Designing a minibinder for an HxlR-family transcriptional regulator from Reinekea

The target, which may be one domain of this regulator: MKKHKDYDCNLGCMVENTLEIIRGKWKGIVLTLLFDKCYRFNELQRQMPGVTQRILTKQLRELEQAGLVVREVLSLKPFAVCYSLTDLGRTLKPVMHCLKQWSLDHGHEVYALETVQD

The starting binder, 77 residues long: SAFEYMMEALEEAAKRDDKFEAYFNVKNVLKDPEMRKELGITDSEYKRLSAVLREYEPLVKKWWAEEEEEAEEEQGQ

A model of the two together, with the target as the first chain:
């Protein structure tokens, strides 16, 4: 948590704290996929064109360290591990929904200019 | 046992596209004391699995470097 002198850090810092937890190119995508089911590592990678194993490993490690994602043994025969959301991680679903909804409602007002064309 | 299935997964890994998934699954279990305890991994089994992971490490690092070069080429287009 960041602290600043001489101004109301708690209001702005709380939003910033949330953004720092989920920031990064791939973390939002990982969280969104995990709302539906657990995923094995290669399953996540296949859903995320352009992500490398090193980068995906880093994103998952950071989400685990934040307490949002956990590894679970999916099966022993064959041996397989999956990634799933913790209870804390699942609380982000309405947050991610709001971010998505804002983009659907207003994204064209920001990016209707050039890059999202048919 | 969990040990035998984990060893089997590592031994099969070299033949499949998911070879590095097996490496990371085993590595992550070994790094997680709660998962080791739950699966009944002994200290002797831990050492044996760790030795196999060390044998795979150079290959994994080489493959990561190749994958990143490919990703950089695609981004640079």
């Amino acid at each position: 948590m960041k602290k600043h002198k001489d101004y109301d850090c708690n209001l702005g810092c709380m939003v910033e704290n949330t953004l720092e937890i989920i920031r990064g190119k791939w973390k939002g995508i990982v969280l969104t996929l995990l709302f539906d089911k657990c995923y094995r590592f290669n399953e996540l990678q296949r859903q995320m064109p352009g992500v490398t194993q090193r980068i995906l490993t880093k994103q998952l490690r950071e989400l685990e360290q934040a307490g949002l994602v956990v590894r679970e043994v999916l099966s022993l025969k064959p041996f397989a591990v999956c990634y799933s959301l913790t209870d804390l991680g699942r609380t982000l679903k309405p947050v991610m929904h709001c971010l998505k909804q804002w983009s659907l409602d207003h994204g064209h007002e920001v990016y209707a200019l050039e890059t999202v064309q048919d | 046992s969990a040990f035998e299935y984990m060893m089997e997964a590592l031994e099969e890994a070299a033949k499949r596209d998911d070879k590095f998934e097996a490496y990371f699954n085993v590595k992550n279990v070994l790094k997680d004391p709660e998962m080791r305890k739950e699966l009944g991994i002994t200290d002797s089994e831990y050492k044996r699995l760790s030795a196999v992971l060390r044998e795979y490490e150079p290959l994994v690092k080489k493959w990561w470097a190749e994958e990143e070069e490919e990703a950089e080429e695609e981004q640079g287009q």

The site on the target includes F41, N42, Q45, Q53, R54 and T57 in helices, R71, E72, V73, A80, V81 and Y83 in strands, and R40, V51, T52, L76, K77 and F79 in loops. All structures here are modelled, and the effects on binding are predicted from them rather than measured. Each step makes replacements in the running best, initially the starting binder.

What happens with V29→M/E68→N? Binder V29 rests on target F79, while E68 touches target T52 and forms a salt bridge with R54. The variant is predicted to bind more weakly and is set aside. It cannot be placed reliably on the target, so the cause is uncertain, though asparagine lacks the charge for that bridge.

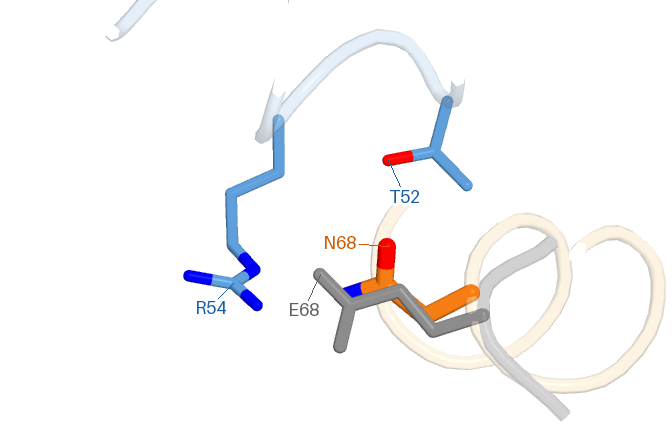
E68→N near target T52 and R54, overlaid on the earlier pose, with the old side chain gray, the new one orange and target residues blue. Throughout, dashed lines are the polar contacts of just the one model drawn; the text counts only contacts that most of the models share.

How does F24→L/A65→D fare? Binder F24 grazes target T57, and A65 has no regular partner. The pair comes out far ahead in the prediction and becomes the running best. L24 and binder F20 now lie against target F41, and binder E21 gains hydrogen bonds to the backbone of target F41 and N42. D65 makes no lasting contact, so the likelier explanation is that the smaller leucine lets helix 2 settle closer.

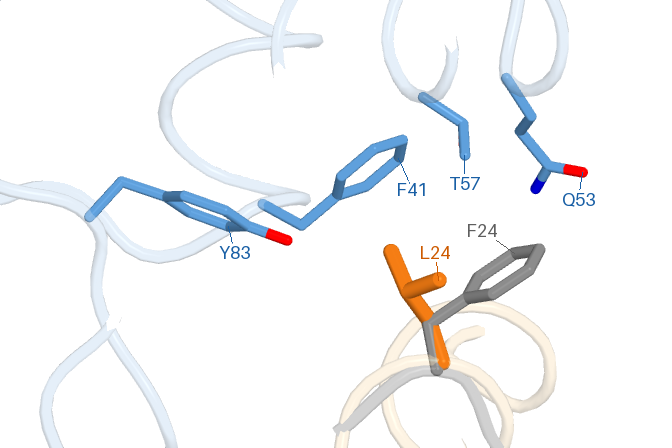
F24→L with target F41, Q53, T57 and Y83.

What does F20→V/E67→N do? Binder F20 contacts target F41 and Q53, while E67 lies along target T52 and Q53, hydrogen bonding to Q45 and the Q53 backbone. The step is predicted to be very damaging and is discarded. V20 keeps the same partners, but N67 loses hold of the target, probably because it is too short to reach.

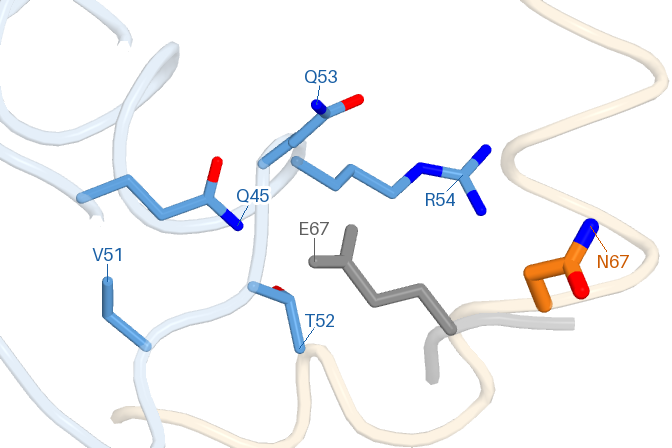
E67→N with target Q45, V51, T52, Q53 and R54.

And F20→V/N28→G/W63→E? Binder F20 sits against target F41 and Q53, N28 meets target R71, and W63 brushes target Q53. This variant is predicted to bind more tightly, and all three replacements are kept. V20 retains its contacts, while G28 and E63 hardly engage. Binder L24 gains target T57 and a backbone hydrogen bond to R71, and binder M35 reaches target V73, although binder D32 loses its salt bridge to target R71. Less bulk may allow a closer fit. The result also points to N67 as the previous step's problem.

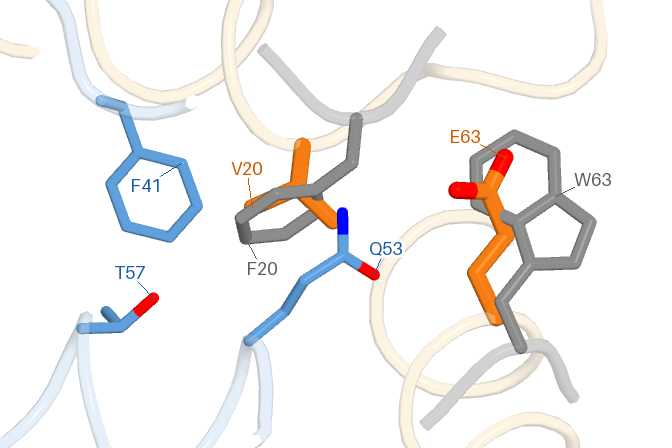
F20→V/W63→E with target F41, Q53 and T57.

What follows from A2→V/E67→L? Binder A2 skims target L76, and E67 hydrogen bonds to target Q45 and Q53. The pair is predicted to destabilize the complex greatly and is dropped. V2 packs against target L76, but L67 finds no stable contact. Leucine's side chain cannot form hydrogen bonds, a loss that probably outweighs the added packing.

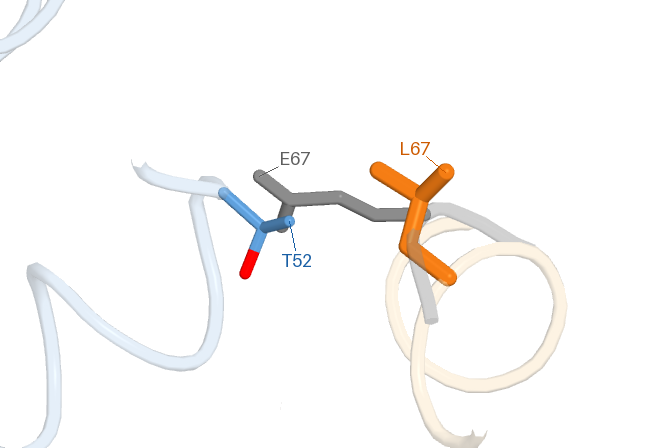
E67→L near target T52, with the old binder overlaid on the new pose.

Where does D18→I/E68→S lead? Binder D18, in a loop, hydrogen bonds to target N42, and E68 pairs with target R54 beside T52. Predicted binding is much weaker, so the running best stands. I18 and S68 only graze target N42 and R54 respectively. Losing the hydrogen bond, the salt bridge or both could account for this.

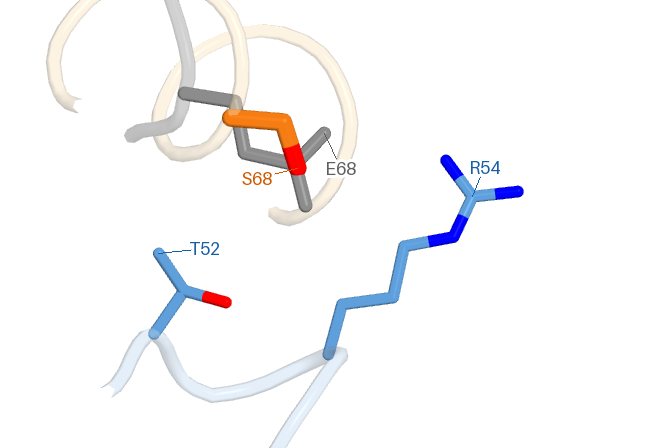
E68→S with target T52 and R54.

What about V20→H/L24→Y? Both binder residues touch target F41, with V20 also on target Q53 and L24 on target T57. The variant comes out behind in the prediction and is not kept. H20 adds a hydrogen bond to target T57, but Y24 loses target F41, and binder E21 loses its bond to the target N42 backbone. The rings may be too bulky for helix 2 to sit as before.

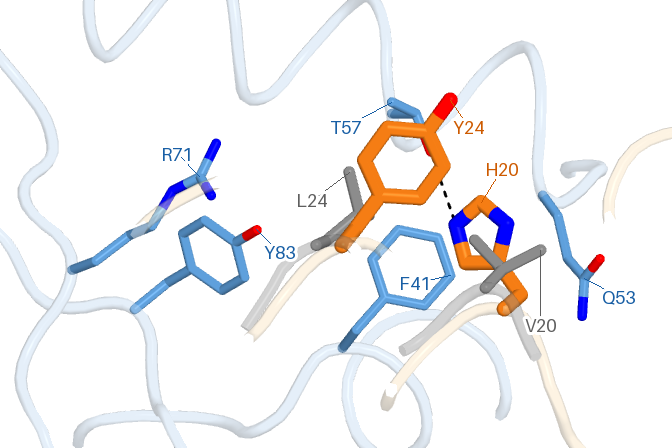
V20→H/L24→Y with target F41, Q53, T57, R71 and Y83.

How does the complex respond to Y5→F/E21→D? Binder Y5 lies on target L76 and K77. Binder E21 forms a salt bridge with target R40 and hydrogen bonds with F41 and N42. The step is predicted to be highly damaging and is rejected. F5 preserves its packing, whereas D21 merely touches target N42. Aspartate has the same charge but is a carbon shorter, which suggests that reach matters here.

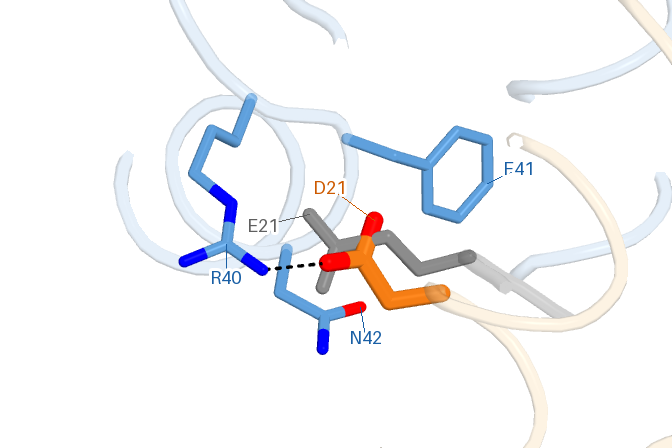
E21→D with target R40, F41 and N42.

What comes of M6→L/V26→I/G28→N? Binder M6 and V26 both press on target F79, and G28 scarcely meets target R71. The variant falls far behind in the prediction, leaving the running best unchanged. Modelling gives no dependable arrangement of the complex, so contacts cannot explain the result.

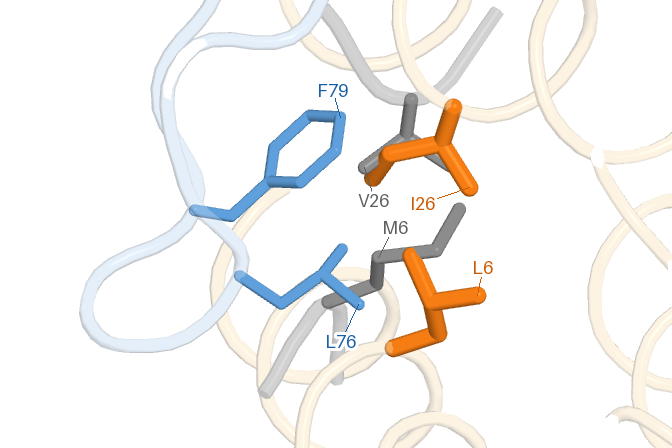
M6→L/V26→I with target L76 and F79.

What is the effect of D18→Q/L24→N/E67→A? Binder D18 bonds to target N42, L24 rests on target F41 and T57, and E67 bonds to target Q45 and Q53. The variant is predicted to bind far more weakly and is discarded. Its placement is uncertain, but losing both a hydrophobic side chain at 24 and a hydrogen-bonding one at 67 is a plausible cause.

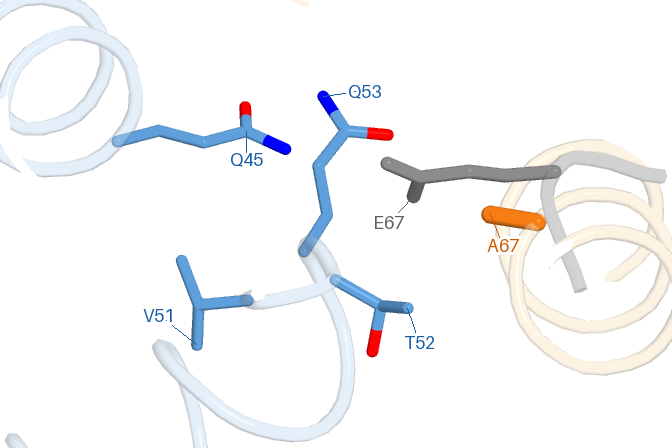
E67→A overlaid on the earlier pose, with target Q45, V51, T52 and Q53.

How about Y5→H/A9→G/L24→F? Binder Y5 contacts target L76 and K77, A9 contacts target F79, and L24 contacts target F41 and T57. Together the replacements are predicted to destabilize the complex strongly, and none is kept. H5 holds its partners, but G9 and binder V29 lose target F79, and F24 loses target F41. Glycine may loosen helix 1, and phenylalanine again seems to fit less well than leucine.

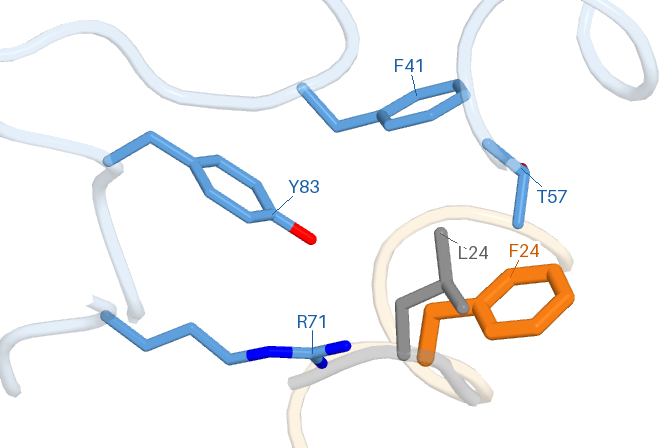
L24→F with target F41, T57, R71 and Y83.

What does N25→Q/L39→A bring? Binder N25 nestles against target F79 and V81, while L39 lightly touches target V73 and L76. The pair is predicted to be very damaging and is dropped. No trustworthy pose emerges, so crowding by the longer glutamine, or a looser binder fold without the leucine, is only a guess.

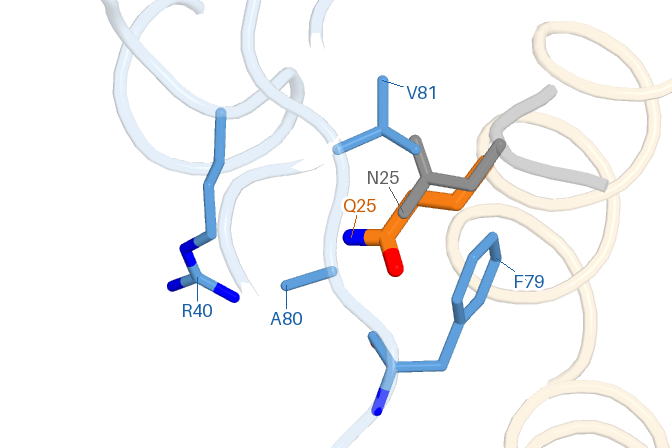
N25→Q overlaid on the earlier pose, with target R40, F79, A80 and V81.

What if the replacements are V20→F/L24→Y? Binder V20 and L24 share target F41 and also touch target Q53 and T57 respectively. The variant comes out far behind in the prediction and is set aside. Both rings keep those packing partners, but position 24 loses its backbone hydrogen bond to target R71, and binder N25 and M35 lose target F79 and V73. The extra bulk probably shifts the binder.

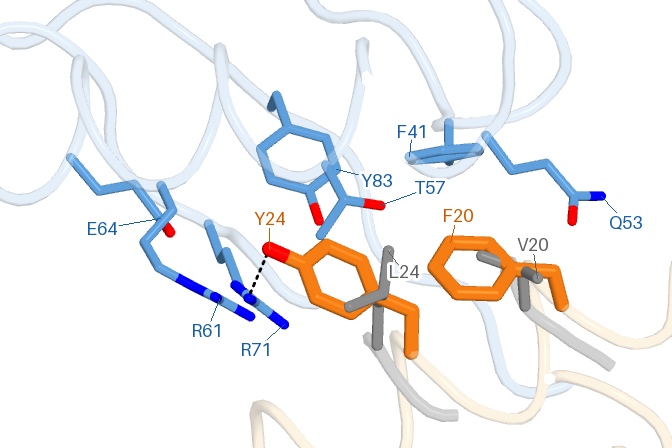
V20→F/L24→Y with target residues including F41, Q53, T57 and R71.

How does K61→E/W64→M turn out? In helix 4, binder K61 grazes target R54, and W64 covers target Q53, R54 and T57. The pair is predicted to stabilize the complex and joins the running best. E61 forms a salt bridge with target R54, M64 still touches target Q53 and R54, and binder E67 gains a hydrogen bond to target Q53. Turning repulsion into attraction at 61 is a likely reason, though methionine may contribute too.

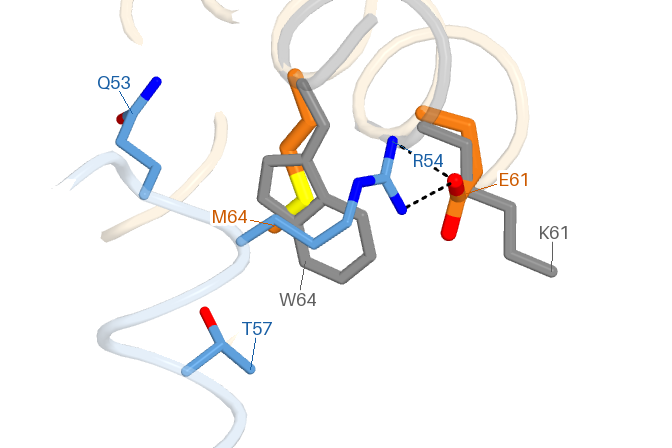
K61→E/W64→M with target Q53, R54 and T57.

What results from D18→L/M35→E/E68→K? Binder D18 bonds to target N42, M35 lies on target E72 and V73, and E68 bridges to target R54. The variant is predicted to bind much more weakly and is not carried forward. L18 and E35 make only glancing contact, and K68 has no steady partner. Besides the lost hydrogen bond, like charges probably repel at target E72 and R54.

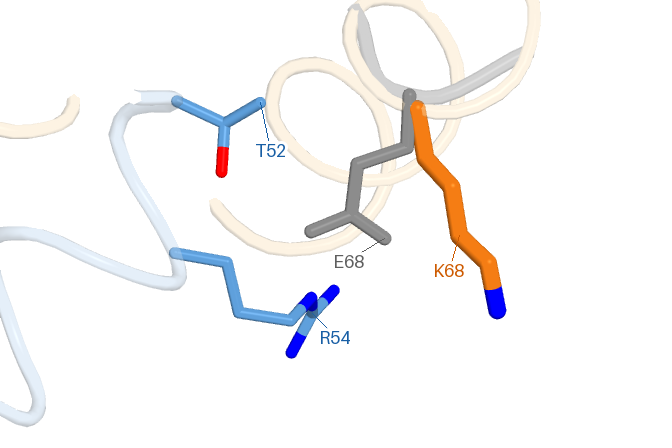
E68→K with target T52 and R54.

What happens with N25→D/M35→Q/M64→E? Binder N25 touches target F79 and V81, M35 touches target E72 and V73, and M64 touches target Q53 and R54. The step is predicted to be severely damaging and is rejected. D25 gains a salt bridge to target R40, and D25 and Q35 bond to the target backbone at V81 and R71. However, E64 hardly reaches the target, and packing is lost at target F79, F41 and T57. The new polar bonds apparently do not repay that loss.

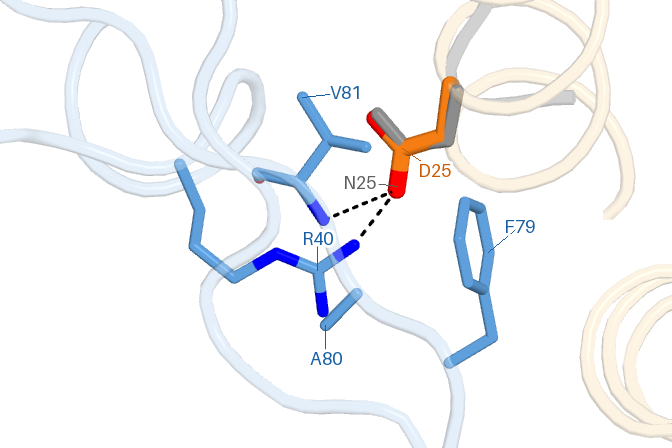
N25→D with target R40, F79, A80 and V81.

The best design overall carries F20→V/F24→L/N28→G/K61→E/W63→E/W64→M/A65→D. It comes out far ahead of the start in the prediction, with a confidently modelled interface.

Its sequence: SAFEYMMEALEEAAKRDDKVEAYLNVKGVLKDPEMRKELGITDSEYKRLSAVLREYEPLVEKEMDEEEEEAEEEQGQ

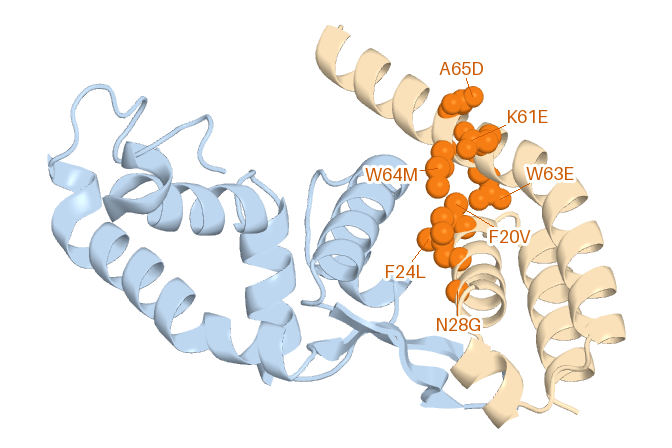
The whole final complex, with the target pale blue, the binder pale orange and side chains that differ from the start as orange spheres.

So what does this target want from a binder? The predictions favor long acidic side chains as anchors: binder E21 for target R40, F41 and N42, and binder E67 for target Q45 and Q53, supported by binder D18 at target N42. They favor negative charge around target R54, supplied by binder E61, D65 and E68. Packing is best served by modest hydrophobic side chains, with binder V20 and L24 on target F41, M35 on target V73, and M64 along target Q53 and R54. Binder M6, A9, N25, V26 and V29 surround target F79 and are best left alone.

Because the replacements come in groups, individual roles remain inferences. Within that limit, the predictions argue against shortening or neutralizing the anchors, putting an aromatic ring at binder position 24, placing positive charge near target R54, or trading hydrophobic packing for extra polar bonds.